Tuning a nanobody against a BolA family protein

The target is a BolA family transcriptional regulator from Gammaproteobacteria, or possibly one domain of it: MSRIEKIRTALMQNFKPQKLEIFDESHLHTGHHGAKSGKGHYRVLISSELFRGVPQIKRHKMVFKALGDLLDTDIHAISIDASTPD

The starting binder is a nanobody of 124 residues: QVQLVESGGGLVQAGDSLTLSCAASGRTSSVEQYGWFRQHPGKEREFVASILVFLDSTYYADSVKGRFTISRDDVKNMVYLQMNSLKPEDTAVYYCAALPKLVFSRDPEDYAYWGQGTQVTVSS

Predicted complex (target, then binder):
């Protein structure tokens, strides 16, 4: 299973999002030690009803908790845009 | 604004242990991740360890796994780096850094706040 598929699976299972886009930005970081290790640089746009009424800091806590061990094994850097559907 | 002040560096022998401390002050409630970085002479800063504030989950460079431990004290706003089984190649200036929010990263360019650094020298 690819790194992106692992990330997608974790986020789909935890948030059942109405929108989920995952961008691999590793090409913007060529030459970094993270790139040498094979871990990726990602930007995630995720939209879920589970974020309604939830402050941004807590949304990020929820997302990072859902990613779990992937933050150690597969992800060098990741940014999250967590929104509600509308 | 977050202020970071490192301490605890020094000269030690190979095999020794050393604890670095980082005192954080200012708007520390906005910090998502603290990291330790090091800079070898003539080289760029490299990632050593980091800790996500709200999960207390820790991350390490391969070169230090099993030897170094990052930890926090929320009450004191302190971040620590316990360095065991030190090697001459660990000789570097060690920096504490803070990443405000919305990003998980091991890249030094993503960290917004930096201390002045503390020298660690490991002799053989």
């Amino acid at each position: 299973m690819s790194r992106i598929e692992k990330i997608r699976t974790a986020l789909m299972q935890n948030f059942k999002p109405q929108k989920l886009e995952i961008f691999d930005e590793s090409h913007l970081h060529t030459g970094h030690h993270g790139a040498k290790s094979g871990k990726g640089h990602y930007r995630v746009l995720i939209s879920s009803e589970l974020f309604r009424g939830v402050p941004q800091i807590k949304r990020h806590k929820m997302v990072f908790k859902a990613l779990g061990d992937l933050l150690d094994t597969d992800i060098h850097a990741i940014s999250i845009d967590a929104s509600t559907p509308d | 604004q977050v202020q970071l002040v490192e301490s605890g560096g020094g000269l030690v022998q190979a095999g020794d242990s050393l604890t670095l401390s980082c005192a954080a002050s200012g708007r520390t409630s906005s910090v998502e991740q603290y990291g330790w970085f090091r800079q070898h002479p003539g080289k760029e800063r490299e990632f050593v360890a980091s800790i996500l504030v709200f999960l207390d989950s820790t991350y390490y460079a391969d070169s230090v796994k099993g030897r170094f431990t990052i930890s926090r004290d929320d009450v004191k706003n302190m971040v620590y780096l316990q360095m065991n089984s030190l090697k001459p190649e660990d000789t570097a200036v060690y920096y504490c850094a803070a990443l405000p929010k919305l990003v998980f990263s091991r890249d030094p360019e993503d960290y917004a706040y930096w201390g002045q650094g503390t020298q660690v020298t490991v002799s053989s």

The site combines a helical surface, including target I57, H60, K61, F64 and L71, with a loop and strand running from target I75 to I80. The nanobody's CDR2 loop rests on the helical part, while CDR3 pairs with the strand through backbone hydrogen bonds. Numbering is sequential along each chain and follows no antibody scheme.

All structures and outcomes here are computed, and none has been checked by experiment. Each variant is compared with the reference, the best design up to that point.

What does F104W do to a CDR3 residue that nestles among target F64, L71, I75 and I78? It is predicted to destabilize the complex severely. No reliable binding arrangement emerges, so it is only an inference that the double ring is too large for the pocket.

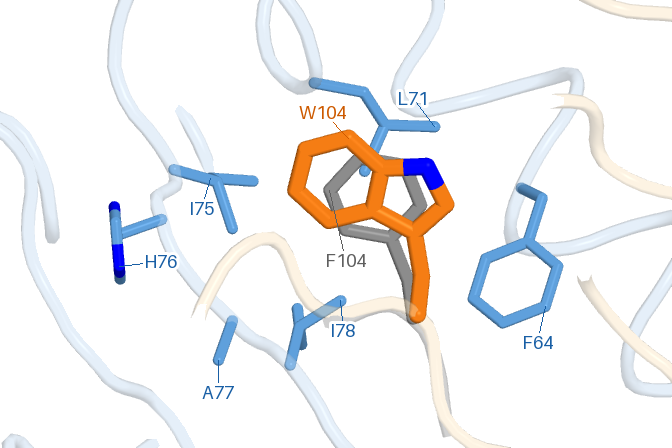
F104W among target F64, L71, I75 and I78, with the old side chain gray, the new one orange and target residues blue. The close-ups each come from a single predicted structure, whose polar contacts are dashed; the text follows the consensus of the predictions, so the two can differ.

How about V103I, where the binder's valine only grazes target F64, I78 and S79? This mutation is predicted to stabilize the complex, and the variant becomes the reference. Isoleucine packs against target S79, suggesting that its extra carbon closes a small gap. At target H32, a contact from binder E44 appears and a hydrogen bond from binder E109 disappears.

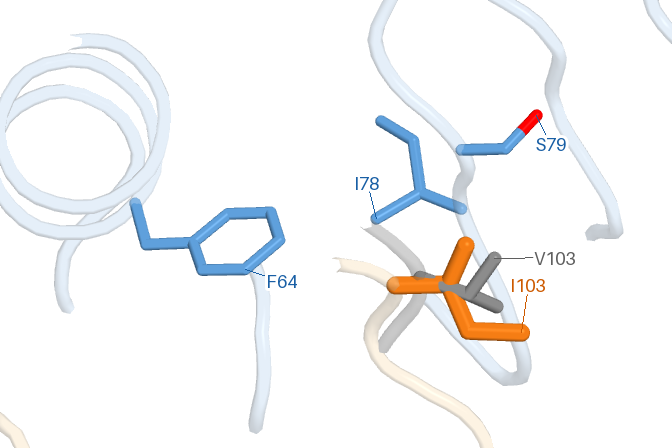
V103I beside target F64, I78 and S79.

In CDR2, what comes of L52F, given that the leucine scarcely reaches target F64 and L71? The prediction is a less stable complex. The new ring does meet target F64, but binder L102 loses target I57 as binder F54 gains it. The added bulk may shift how the loops sit in this reference.

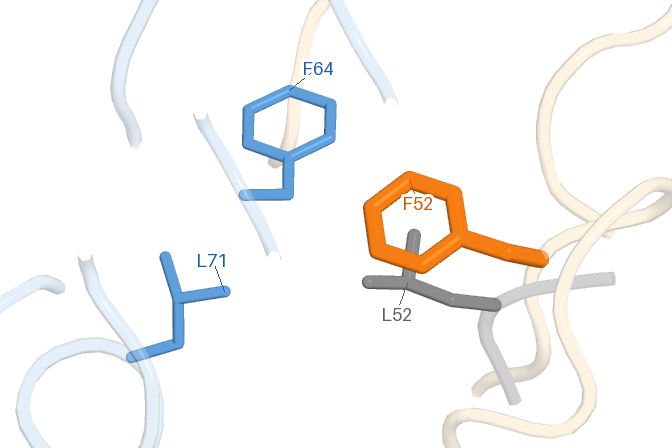
L52F near target F64 and L71.

Binder R106 lies against target H76 and hydrogen bonds to the backbone of target L71, D72 and I75. What happens with R106M? It is predicted to destabilize the complex. Methionine keeps the packing and main-chain bond with target H76, but its side chain cannot donate hydrogen bonds, which probably explains the cost.

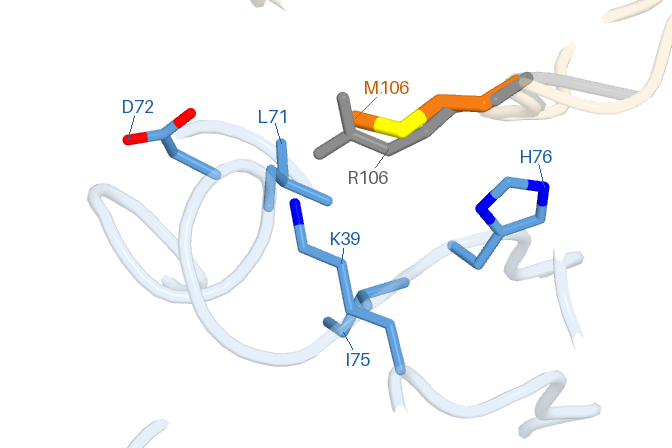
R106M with target K39, L71, D72, I75 and H76.

What if F104R puts arginine where the binder's phenyl ring meets target F64, L71, I75 and I78? A large destabilization is predicted, and the nanobody finds no convincing placement. Burying a positive charge among these nonpolar residues is likely to be expensive.

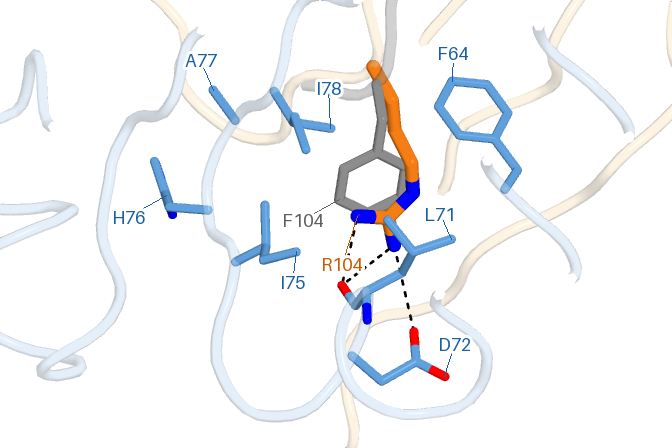
F104R amid target F64, L71, I75 and I78.

How does L52W fare, replacing the leucine that brushes target F64 and L71 with the largest aromatic? The modelled complex is much less stable. Tryptophan reaches target F64, but binder L55 loses that residue and binder Y59 loses target D72. The big ring appears to crowd its CDR2 neighbors.

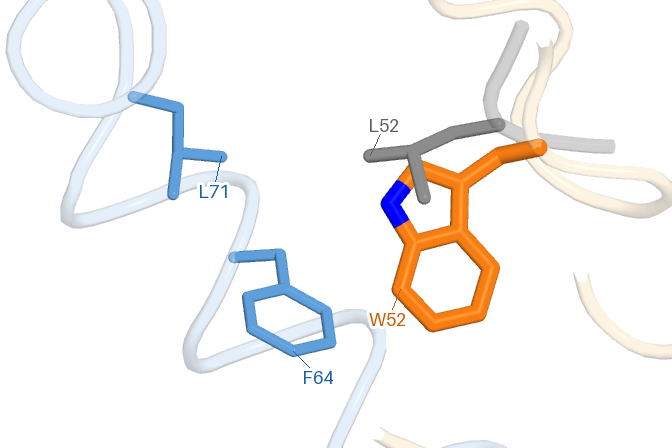
L52W next to target F64 and L71.

Binder S105 makes only glancing contact with target H76 and A77. What follows from S105Y? It is predicted to destabilize the complex greatly, leaving no trustworthy structure to inspect. Both flanking binder residues bond to the target's backbone, so there may be little room for a ring between them.

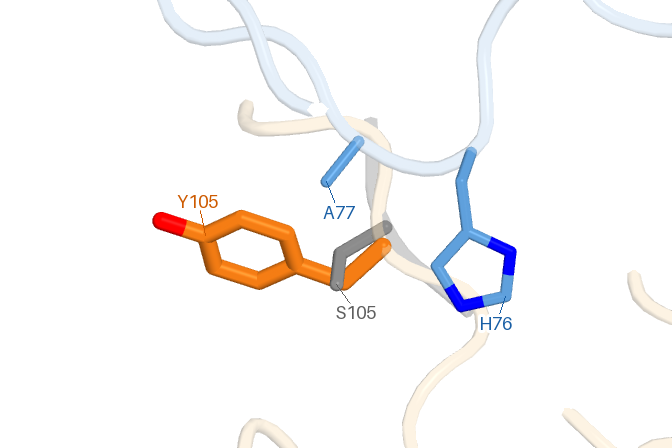
S105Y alongside target H76 and A77.

Does D110F matter, when the binder's aspartate hardly meets target A77? It does, with a steep fall in predicted stability. Phenylalanine finds no lasting partner on the target, and the contacts do little to explain so large an effect. The aspartate might help CDR3 hold its shape.

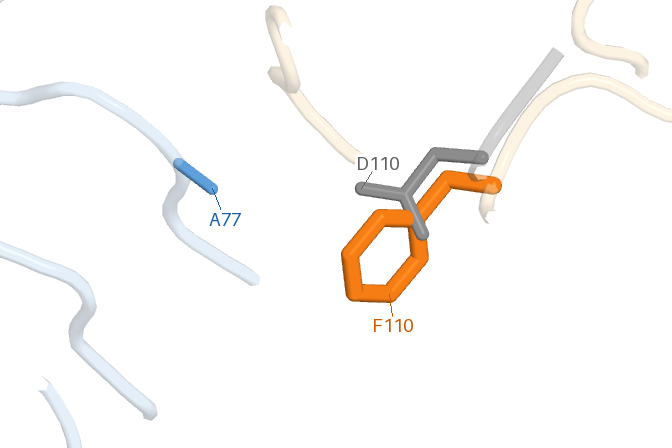
D110F near target A77.

What about F104I, which offers a branched hydrocarbon in place of the ring touching target F64, L71, I75 and I78? This variant is predicted to be far less stable as a complex. Isoleucine keeps the backbone bond to target I78 and still touches target F64 and L71, but no longer packs against I75 or I78. Being hydrophobic seems insufficient without the shape to fill the pocket.

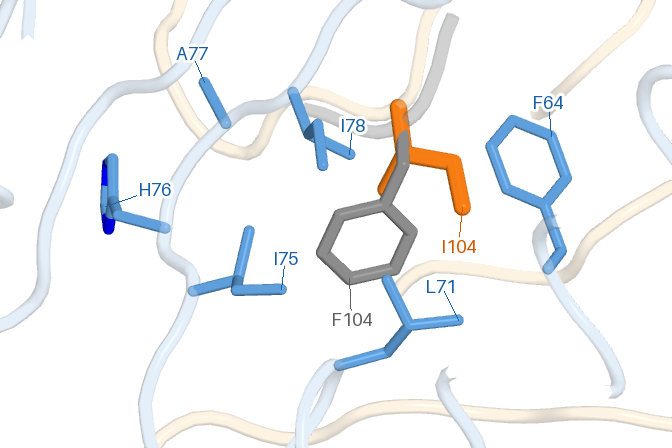
F104I among target F64, L71, I75 and I78.

Binder F54 touches target K61 and F64, binder L55 touches target F64 and K65, and binder L102 touches target Q56, I57 and H60. What do F54T, L55W and L102V do together? They are predicted to destabilize the complex sharply. Threonine hydrogen bonds to target K61 but gives up F64, tryptophan adds target K61, and valine retains only target H60. Lost hydrophobic packing is a plausible cause, though no single mutation can be blamed.

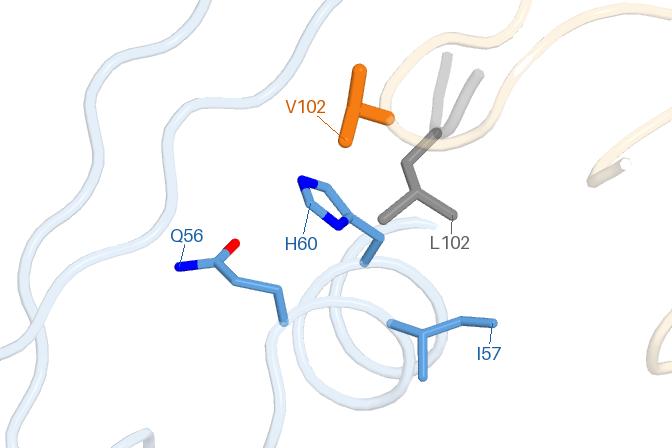
L102V with target Q56, I57 and H60.

How does the pocket of target F64, L71, I75 and I78 respond when F104Y adds a hydroxyl to the ring it holds? Predicted stability drops a long way. Tyrosine preserves the packing and even bonds to the backbone of target L71, yet hydrogen bonds vanish between binder R106 and target I75, binder D107 and target H76, and binder L102 and target H60. Fitting the hydroxyl may pull the rest of CDR3 out of position.

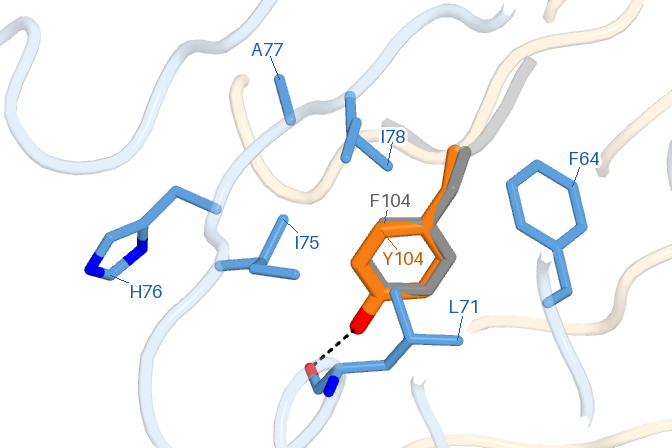
F104Y surrounded by target F64, L71, I75 and I78.

What is the effect of L102F, at the binder leucine resting on target Q56, I57 and H60? It is expected to destabilize the complex. The ring misses target I57, the residue's backbone bond moves from target H60 to I80, and binder F104 loses target I75. Leucine probably fits this surface with less disturbance to the loop.

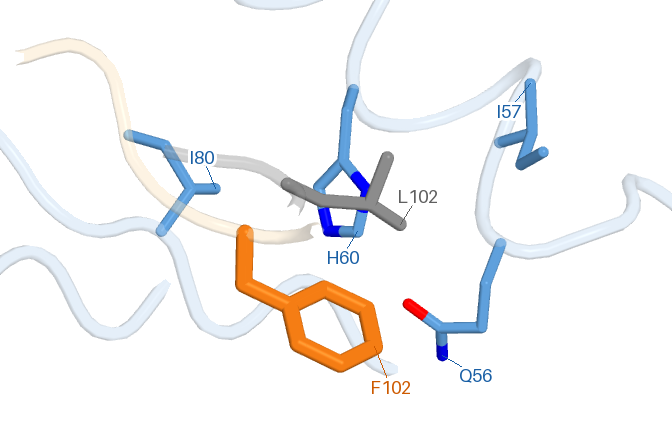
L102F beside target Q56, I57, H60 and I80.

Over in CDR1, binder E32 leans on target I57. What does E32Y bring? It is predicted to stabilize the complex and joins V103I in the reference. Tyrosine touches the same target residue, and an aromatic ring is plausibly a better neighbor for isoleucine than a charged carboxylate. Binder E44 lets go of target H32, suggesting that this contact is dispensable.

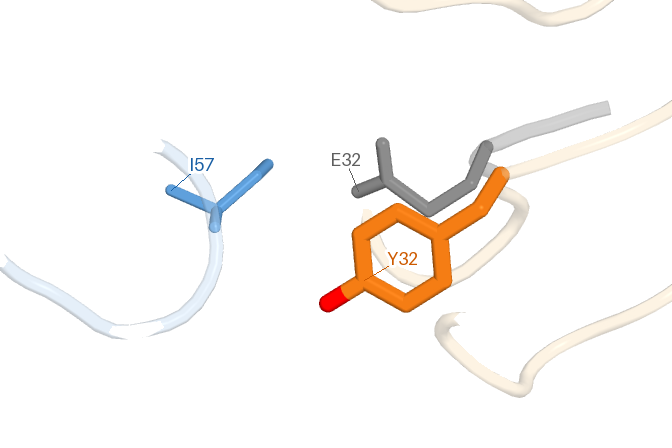
E32Y against target I57.

What happens when F54W enlarges the binder ring lying on target K61 and F64? The computed complex becomes less stable. Tryptophan keeps those partners and adds target H60, so the contacts do not explain the result. Touching more of the target need not mean fitting it better.

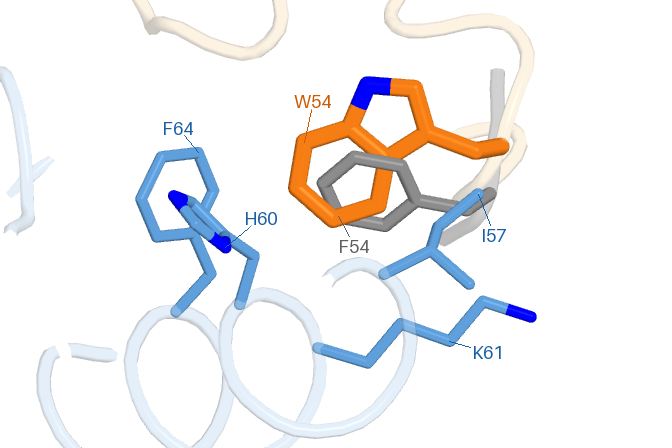
F54W with target I57, H60, K61 and F64.

With binder Y32 present, how does L52F behave at the leucine that skims target F64 and L71? Predicted stability is essentially unchanged, and the reference stays. The ring now packs on both target residues, while binder Y32 loses target I57 and binder L55 loses target K61. Gains and losses may roughly cancel in this background.

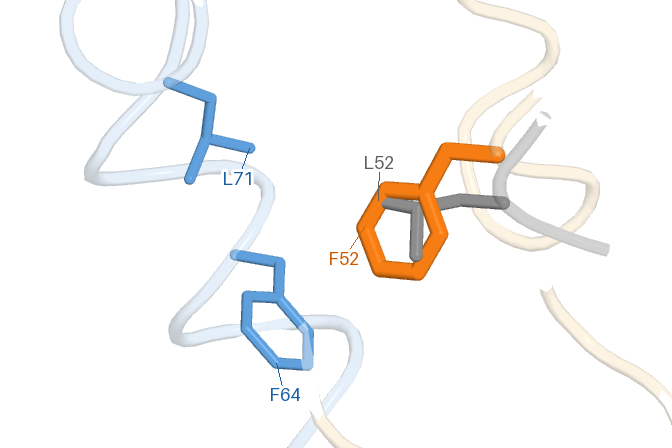
L52F beside target F64 and L71.

And what of F104W in the current reference, where the phenylalanine contacts target F64, L71, I75, H76 and I78? Once more it is predicted to destabilize the complex heavily, with no dependable binding geometry. The mutations adopted elsewhere have apparently made no extra room here.

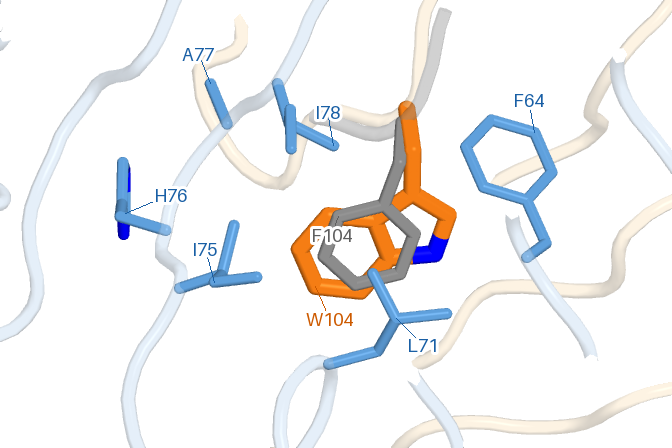
F104W amid target F64, L71, I75, H76 and I78.

Binder S105 now sits against target A77. What does S105E change? The complex is predicted to lose a great deal of stability. Glutamate only brushes target H76 and A77. Taken with the tyrosine result, this suggests a tight spot suited to a small side chain.

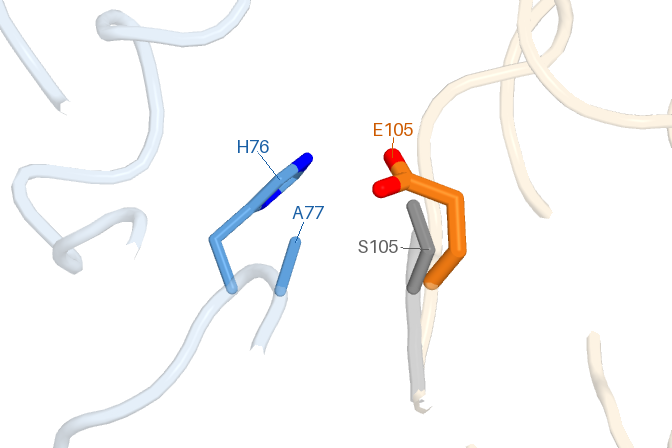
S105E near target H76 and A77.

What if I103G removes the binder side chain that rests on target S79? Destabilization is the predicted result. Glycine makes only faint contact with target H60, F64, I78 and S79. The lost packing fits the earlier gain from valine to isoleucine, and a more flexible backbone may add to the cost.

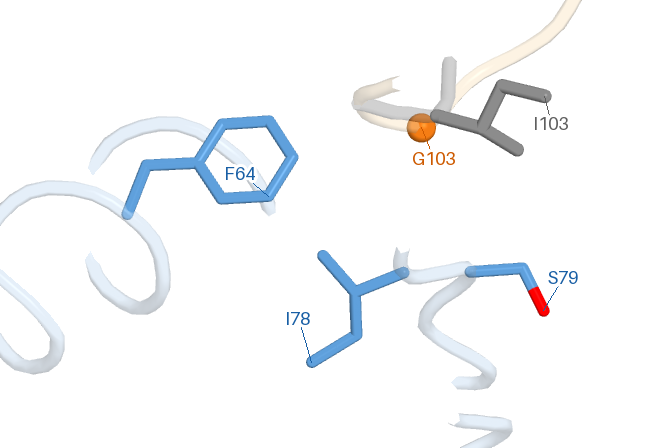
I103G with target F64, I78 and S79.

How do Y34L, L52F and P108A act in combination, when binder Y34 and P108 have no persistent target contact and binder L52 just grazes target F64 and L71? Together they are predicted to stabilize the complex, and all three enter the reference. Binder F52 packs against target F64 and L71, while binder L34 and A108 still lack steady target partners. Since L52F alone was neutral in this background, the other mutations probably contribute, perhaps by helping the loops settle, but their separate roles are unknown.

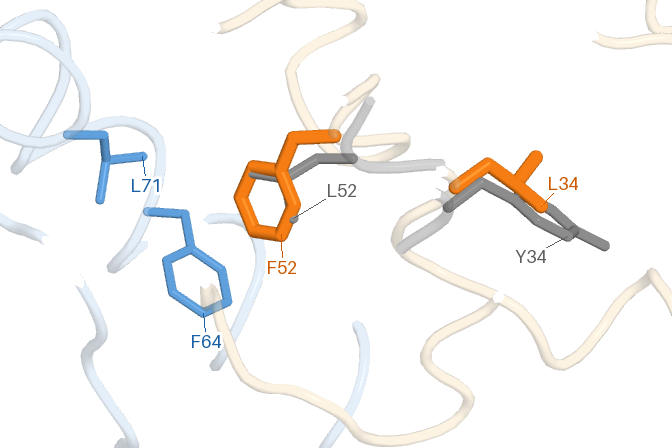
L52F and Y34L with target F64 and L71.

The best design overall carries E32Y, Y34L, L52F, V103I and P108A, and is predicted to form a far more stable complex than the starting nanobody: QVQLVESGGGLVQAGDSLTLSCAASGRTSSVYQLGWFRQHPGKEREFVASIFVFLDSTYYADSVKGRFTISRDDVKNMVYLQMNSLKPEDTAVYYCAALPKLIFSRDAEDYAYWGQGTQVTVSS

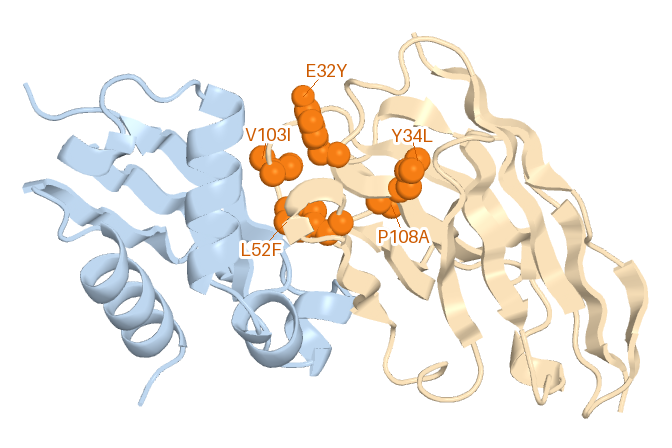
The whole final complex, with the target pale blue, the binder pale orange and side chains that differ from the start as orange spheres.

So what does this target want from a binder? The predictions favor a CDR3 that pairs with the target's backbone at H76 and I78 and places binder F104 in the pocket lined by target F64, L71, I75 and I78. Around that anchor, they favor leucine at binder position 102 against target I57 and H60, isoleucine at 103 against target S79, and a small serine at 105 beside target A77. Polar contacts come from binder R106, which donates hydrogen bonds to the target's backbone, and binder D107, which was never varied and bonds to target H41 and H76.

On the helical surface, the predictions favor moderately sized hydrophobic residues, with binder F54 and L55 covering target F64. They prefer tyrosine to glutamate at binder position 32, although its contact with target I57 does not persist in the final design. Binder F52 is part of a predicted gain only alongside L34 and A108.

The changes to avoid in the binder, on these predictions, are tryptophan at 52 or 54, phenylalanine at 102 or 110, glycine at 103, large side chains at 105 and the loss of hydrogen bond donors at 106. Above all, they favor keeping phenylalanine at 104, where larger, smaller, charged and hydroxylated replacements all carry a heavy predicted cost.